Substitutions in an antibody Fv designed against a bacterial mRNA interferase

Target, a bacterial mRNA interferase: MVAKHAYVPDRGDVVWLDFNPVRGHEQNGRRPAVIVSSKKYNAKSGLALVCPITSHAKGYPFEVEFKIKVVQGVILSDQIRGIDWMQRGVEKVGAVSKSVVTEVQDHVKKITSE

Starting Fv, numbered sequentially along each chain: VH: EVQLVESGGGLIQPGGSLRLSCAASGLAQNEFLLSWVRQAPGKGLEWVSVINNSGNTAYADSVKGRFTISRDNSKNTLYLQMNSLRAEDTAVYYCARDSVNQPSWGQGTLVTVSS VL: DIQMTQSPSSLSASVGDRVTITCQASQDIYKELNWYQQKPGKAPKLLIYDASSLRTGVPSRFSGSGSGTDFTFTISSLQPEDIATYYCQQLYSDPDTFGQGTRLEIK

Computed backbone of the complex, before any changes:
Amino acid sequence: MVAKHAYVPDRGDVVWLDFNPVRGHEQNGRRPAVIVSSKKYNAKSGLALVCPITSHAKGYPFEVEFKIKVVQGVILSDQIRGIDWMQRGVEKVGAVSKSVVTEVQDHVKKITSE
Amino acid sequence: EVQLVESGGGLIQPGGSLRLSCAASGLAQNEFLLSWVRQAPGKGLEWVSVINNSGNTAYADSVKGRFTISRDNSKNTLYLQMNSLRAEDTAVYYCARDSVNQPSWGQGTLVTVSS
Amino acid sequence: DIQMTQSPSSLSASVGDRVTITCQASQDIYKELNWYQQKPGKAPKLLIYDASSLRTGVPSRFSGSGSGTDFTFTISSLQPEDIATYYCQQLYSDPDTFGQGTRLEIK
């Protein structure tokens, strides 16, 4: 359950989080990611669907370019994953435009429906 | 708990240089965004510069070409190199953990640029 | 750069009054706006993020609303400890510009 006044991830938010907080090799894995699932779902479930962001574009068809503030790179639409945002200390660092979110959603639809 | 302590402020003549430091504790070494915000005496807040975890930077137009933000993740320290200082740069300089929902600010260090 | 126009520049009100401060952005910034409180000699403190979300631990008399270009910050019942200057800040794009501030005094 979400605590009163706690941040709830919203679709299009760019967040800073650790995808793999413990892997037995003492790796620090915090990375930026974009929230793809709705605020309503995220609040009720305690989960969020996210796509990671990387500065190393490869030119693959499911990469979505973006730039927000000092952050730029590509959203990896084909690496969507569920995370427990209540347990991971997710913090918001920006937001992408609605057109960027729509493009990511379209890629996810293609991947999951074809 | 995140704590940020700025240092390196002082009195300098126009055209001079200063380097501000911000020591952080309680931060993970890979904090995504760190920034400087300044406030001239009796005036409002002015965003100055930001640096991300990969070293990409952005600057306010008023300081571009004169100020350089940098970070040393091994020392958990943020820097602002200020060159070609002007009277208009007189301000309290705050370092900040630049988060939308969880920002942390230092208490600031005063820079006075006066002849 | 996105300009943030904050109104009023100052105001004076009595304990228990409802106080309203507005902020207008020069372009659509969606919900990407924060409100800060700053007391003399202190760093700013975040009260409200994303236009309307109250930061944990902030009293419920503080609230925010709006999206797009027009934003409102409200103190429902002014308390003596609310004497401060209040700032809005857009976080949609660099530079993350602030409004010029609203100085709030108790009558």

All structures are computed, and each statement about binding is a prediction from a modelled interface rather than a measurement.

1. VL S53F, L91I and S93D together give a large predicted loss against the starting design, the first template. VL S53 in CDR-L2 only grazes target K39, while VL L91 and S93 in CDR-L3 graze target K69. The mutant has no reliable pose, and these marginal contacts do not explain why. (Binder residues are marked VH or VL; unmarked ones are the target's.)

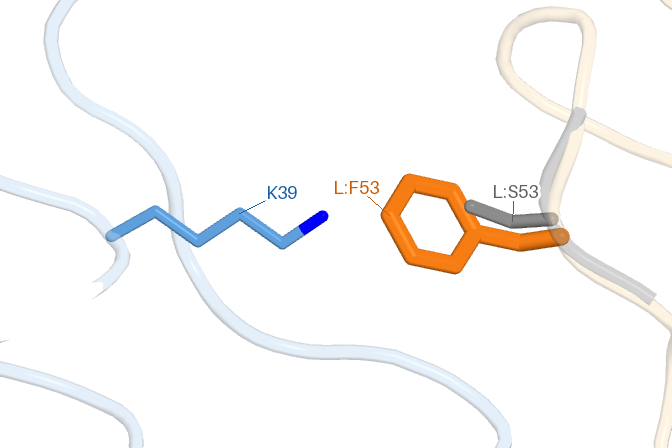
VL S53F near target K39, with old side chains gray, new ones orange and target residues blue in all close-ups. These views use one predicted model apiece and draw its polar contacts as dashes; some don't hold up in repeat predictions, and the text doesn't count them.

2. VH N30G with F32L, both in CDR-H1, scores below the template. VH F32 packs against W16, V71 and V93, whereas the smaller leucine only brushes W16. The glycine gives up light contacts with W16 and N28. Thinner coverage of this hydrophobic patch may account for the loss.

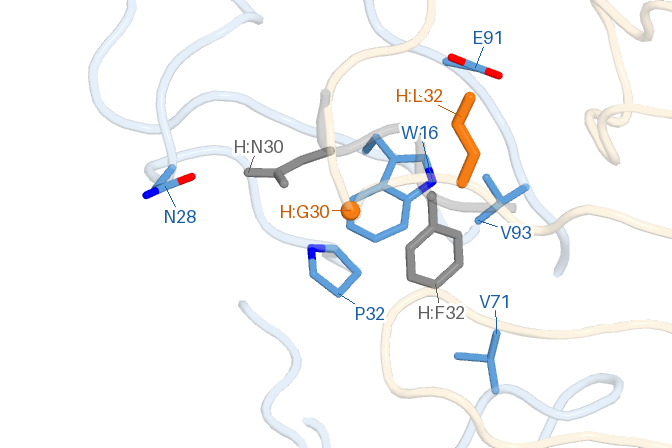
VH F32L and N30G with target W16, N28, V71 and V93.

3. The pair VH N56W and VL E32D is predicted to impair binding severely. In the template, VH N56 in CDR-H2 skims V70, and VL E32 in CDR-L1 forms a salt bridge with K92 and rests on A95, close to the like-charged D13. Tryptophan adds bulk and aspartate shortens the acid's reach, but without a dependable pose neither can be blamed.

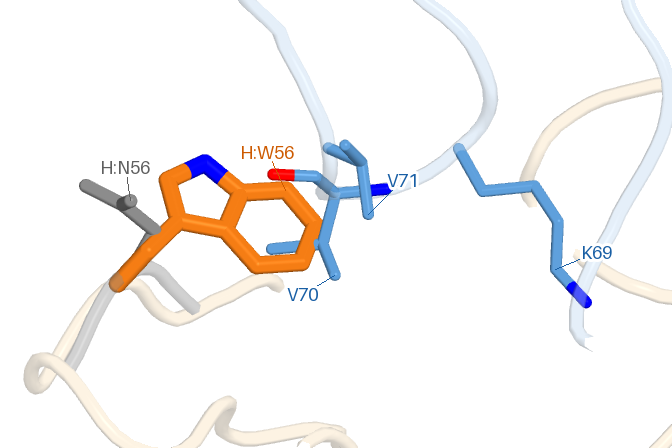
VH N56W overlaid on the template pose, with target K69, V70 and V71.

4. Combining VH F32L with VL D96E yields a predicted gain, and this mutant becomes the template. VL E96 in CDR-L3 keeps the salt bridge to K69 and also packs against it, plausibly through its extra methylene. This time VH L32 sits on W16 and V93, while VH L33 takes up V71. VH N101 adds a hydrogen bond to the V90 backbone and packing on K92, although VL E32 leaves A95. Since VH F32L also appears in mutant 2, its effect may depend on the accompanying substitution.

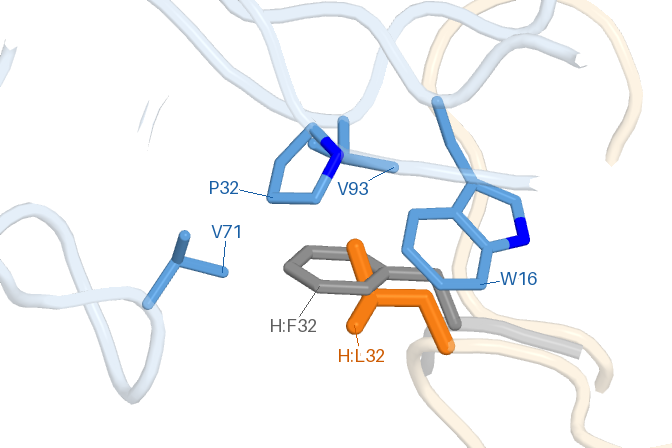
VH F32L with target W16, P32, V71 and V93.

5. The mutant carrying VH A28F and D98R is a poorer predicted binder. In CDR-H1, phenylalanine loses the alanine's faint contact with R30. In CDR-H3, VH D98 lies at the margin of E91, but the arginine presses against K69, a probably unfavorable pairing of positive charges. The template's salt bridge from VH E31 to R30 and hydrogen bond from VH N101 to V90 also disappear.

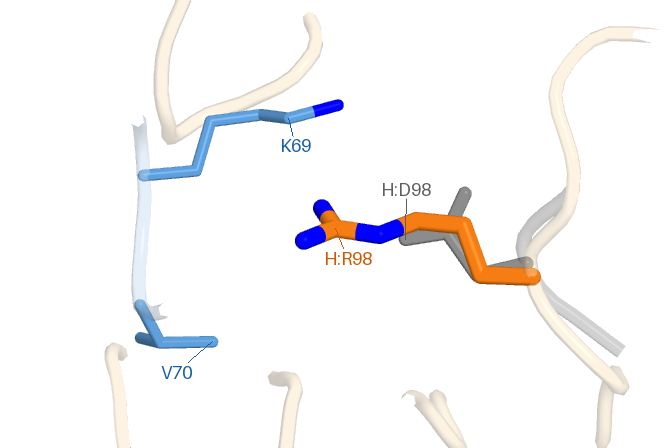
VH D98R with target K69 and V70.

6. With VL E32D and E96W, the design scores far below the template. Both positions supply salt bridges in the template, VL E32 to K92 and VL E96 to K69. No trustworthy pose emerges, but tryptophan cannot replace the charge that complements K69, which may contribute.

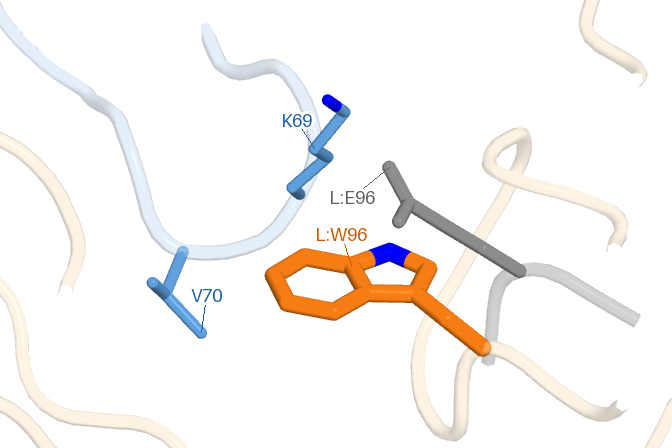
VL E96W with target K69 and V70.

7. A large predicted loss follows from VH N30V plus R97F. VH N30 is only loosely in touch with W16 and N28, whereas VH R97 in CDR-H3 forms a salt bridge with E91, despite the nearby positive R30. Removing that bridge is a plausible cause, though the pose is too uncertain to tell.

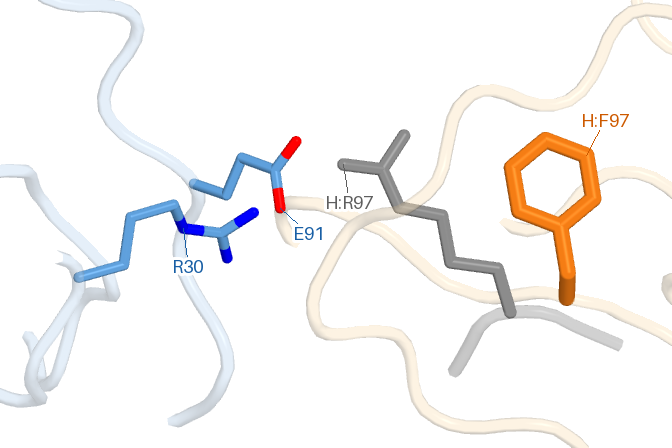
VH R97F with target R30 and E91.

8. VL L91I and the reversion VL E96D are predicted to impair binding substantially. The backbone of VL L91 hydrogen-bonds to K69; with the beta-branched isoleucine, only a glancing contact remains. Aspartate keeps the K69 salt bridge but loses the packing. VL E32 regains A95, while VH N101 no longer packs on K92. The pattern suggests that charge pairing alone does not secure K69.

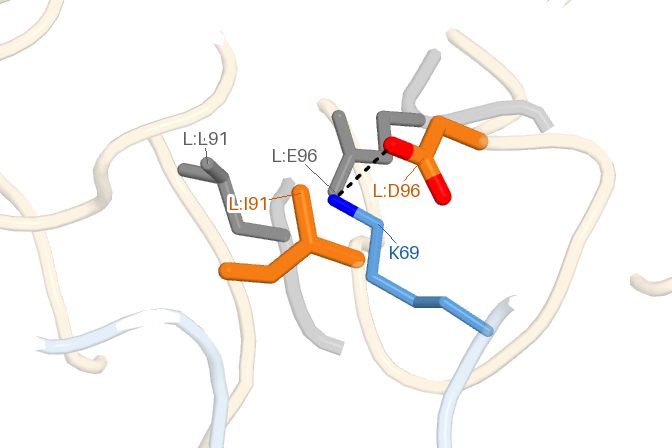
VL E96D and L91I with target K69.

9. VH D98N together with VL E32L makes a much poorer predicted binder. Each removes a negative charge: VH D98 lightly contacts E91, and VL E32 pairs with K92 near D13. The mutant cannot be placed with confidence, so the two effects remain unresolved.

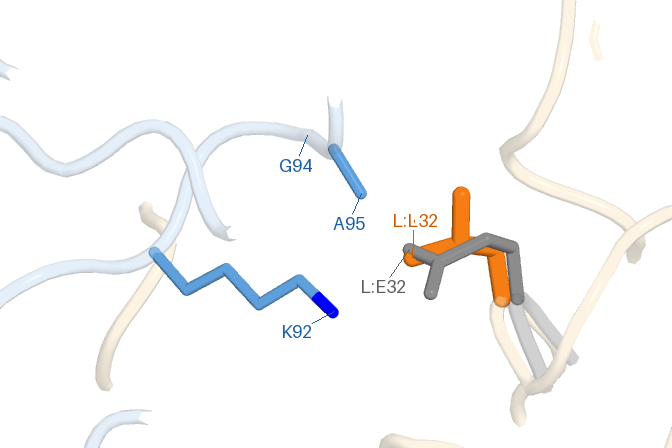
VL E32L overlaid on the template pose, with target K92, G94 and A95.

10. Substituting VL Y30E and D50Q produces a large predicted loss, with no reliable pose. VL Y30 in CDR-L1 skirts V96, S97 and K98. VL D50 in CDR-L2, though close to D13, packs on K92 and forms a salt bridge with it. Neutral glutamine cannot keep that bridge, and glutamate may be ill suited to the partly nonpolar surface around V96.

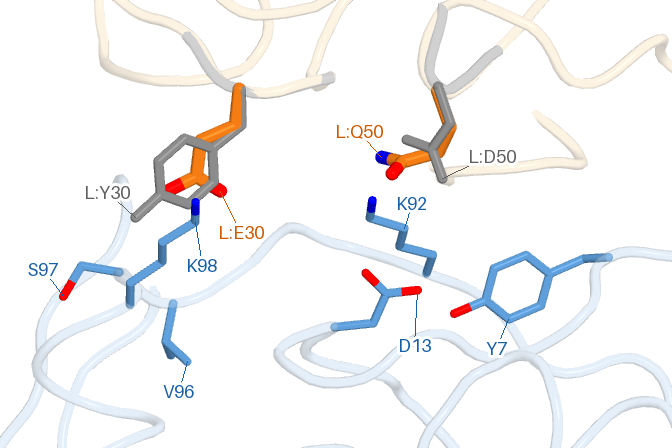
VL D50Q and Y30E overlaid on the template pose, with target D13, K92, V96, S97 and K98.

11. The combination of VH N101T and VL Y49E scores well below the template. VH N101 in CDR-H3 packs on Y7 and K92 and hydrogen-bonds to the V90 and K92 backbones, while framework residue VL Y49 also lies against Y7. The new pose is uncertain, but replacing both the amide and the aromatic ring probably weakens the hold around Y7.

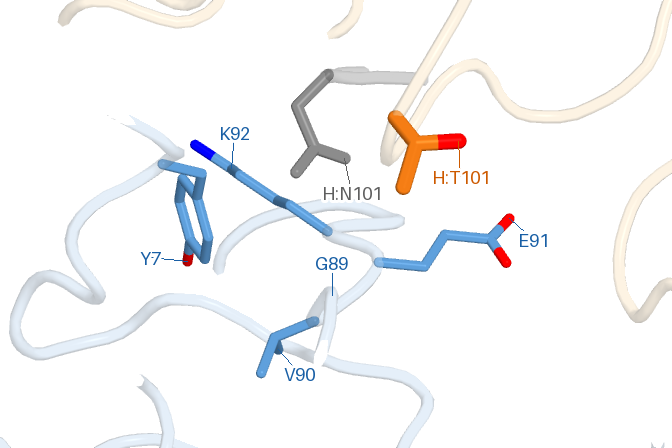
VH N101T overlaid on the template pose, with target Y7, V90, E91 and K92.

12. VH V50E with N101H is predicted to impair binding greatly, and the model finds no convincing pose. VH V50 in CDR-H2 packs against V70, so glutamate would bring a charge to a hydrophobic contact. Histidine can hydrogen-bond, but its ring may not reproduce the fit of asparagine against the V90 and K92 backbones.

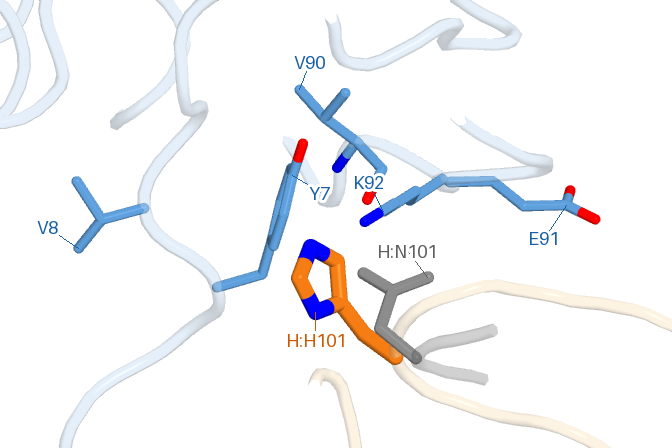
VH N101H overlaid on the template pose, with target Y7, V90, E91 and K92.

13. For VH N56F and VL S93E, the result is a large predicted loss without a settled pose. VH N56 grazes V70 and Q72, and VL S93 grazes K69, too little contact to explain the outcome. An aromatic at VH 56 and an acid at VL 93 echo mutants 3 and 1, respectively, but neither is tested alone.

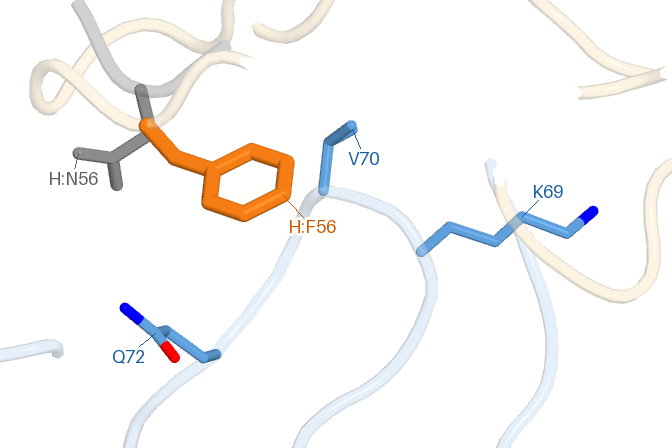
VH N56F with target K69, V70 and Q72.

14. VH N52S and S54D, both in CDR-H2, are predicted to improve binding, and the mutant becomes the template. VH N52 packs on V70 and hydrogen-bonds to its backbone. Serine largely withdraws, and VH N56 takes over both roles, perhaps because it now has room. VH D54 just reaches S55, where the original serine has no stable contact. This exchange does not clearly explain the gain.

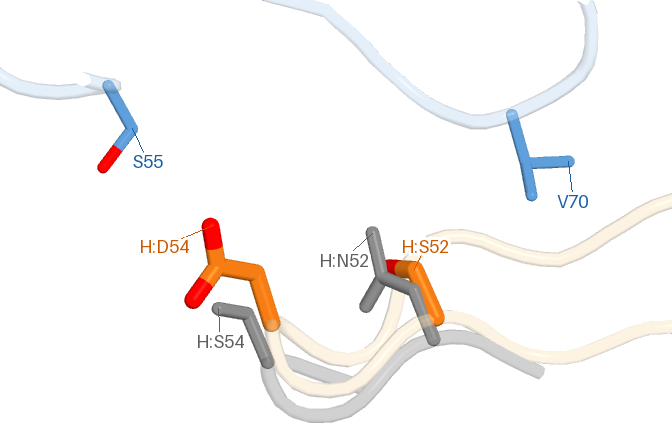
VH N52S and S54D with target S55 and V70.

15. The mutant with VH S99G and VL T56S scores below the template. VH S99 in CDR-H3 packs on E91 and hydrogen-bonds to the K92 backbone; glycine, lacking a side chain, merely brushes K92. In CDR-L2, serine loses the threonine's hydrogen bond to the H5 backbone. VH N101 also loses its V90 bond and K92 packing, and VH E31 its bridge to R30, suggesting a wider loosening.

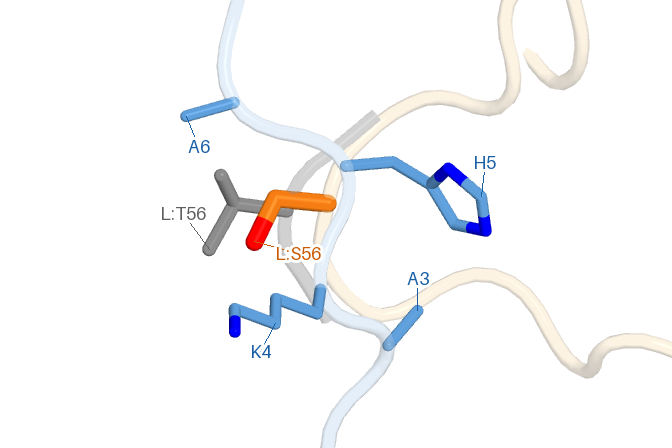
VL T56S with target A3, K4, H5 and A6.

16. VH T57V, VH N101L and VL L91Y together make a far poorer predicted binder. VH 57 in CDR-H2 stays at the edge of V70. VH L101 packs on Y7, E91 and K92 but loses the hydrogen bonds to V90 and K92, and VL Y91 loses the backbone bond to K69. VH S99 also gives up its E91 packing and K92 bond, and VH E31 its R30 bridge. Added packing, including VL Y30 on A95, apparently cannot offset these polar losses.

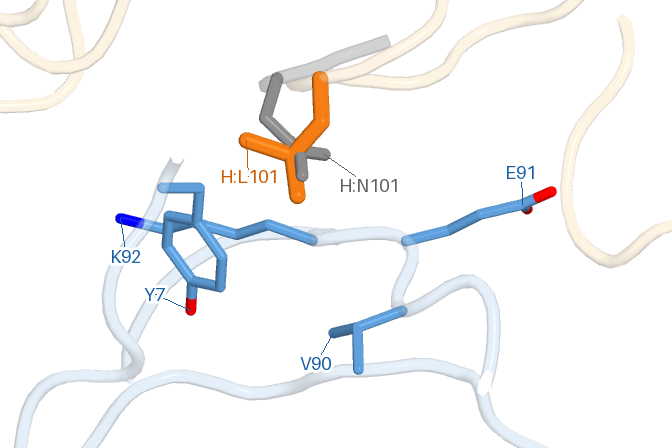
VH N101L with target Y7, V90, E91 and K92.

17. VH N53H, VL Y30W and VL E32L bring a predicted gain and are carried forward. In CDR-H2, histidine packs on W16, which asparagine only grazes, and the VH N30 backbone gains a hydrogen bond to W16. VL W30 covers A95, V96 and S97, where tyrosine has no persistent contact in the template. VL L32 gives up the K92 salt bridge, but VL D50 keeps its own and is no longer close to D13. The broader ring packing may outweigh the lost bridge. Mutant 9 also contains VL E32L, so leucine is evidently tolerated in some settings without being a demonstrated benefit.

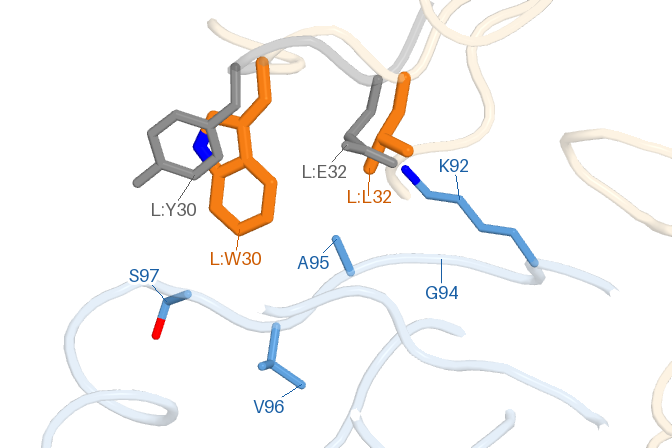
VL Y30W and E32L with target K92, A95, V96 and S97.

Mutant 17 is the best design overall, scoring far above the start with a confidently modelled interface. It carries VH F32L, N52S, N53H and S54D, and VL Y30W, E32L and D96E.

Final sequence: VH: EVQLVESGGGLIQPGGSLRLSCAASGLAQNELLLSWVRQAPGKGLEWVSVISHDGNTAYADSVKGRFTISRDNSKNTLYLQMNSLRAEDTAVYYCARDSVNQPSWGQGTLVTVSS VL: DIQMTQSPSSLSASVGDRVTITCQASQDIWKLLNWYQQKPGKAPKLLIYDASSLRTGVPSRFSGSGSGTDFTFTISSLQPEDIATYYCQQLYSDPETFGQGTRLEIK

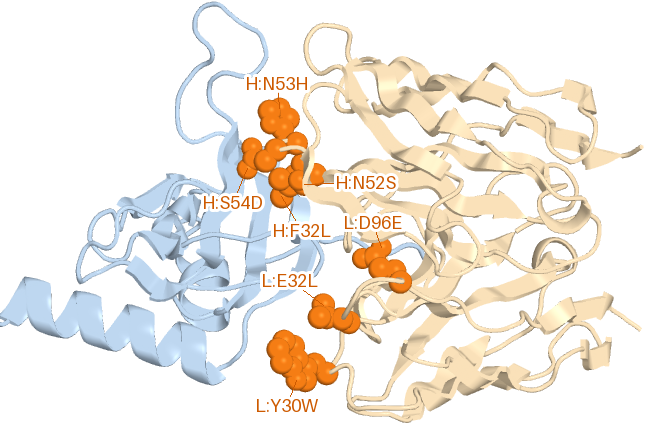
The final complex, with the target pale blue, the binder pale orange and side chains that differ from the start as orange spheres.

The predictions favor a binder that grips the target's V90–V93 segment with CDR-H3: small polar side chains at VH S99 and N101 for hydrogen bonds to the target backbone, and VH V100 for packing and main-chain pairing. Charged target residues are best met by opposite charges, with VH R97 at E91, VH E31 at R30, VL D50 at K92 and VL E96 at K69, supported by the VL L91 backbone. Aliphatic VH L32, L33 and V50 cover W16, V70, V71 and V93, and VH N56 bonds to the V70 backbone. Rings suit VH 53 against W16, VL 30 against A95–S97 and VL 49 against Y7, while VL T56 holds the H5 backbone.

The predictions disfavor replacing VH N101 or VL L91, placing aromatics at VH 56 or positive charge beside K69, and removing the salt bridges of VH R97, VL D50 or VL E96. Because every mutant combines substitutions, these preferences are inferences rather than isolated effects.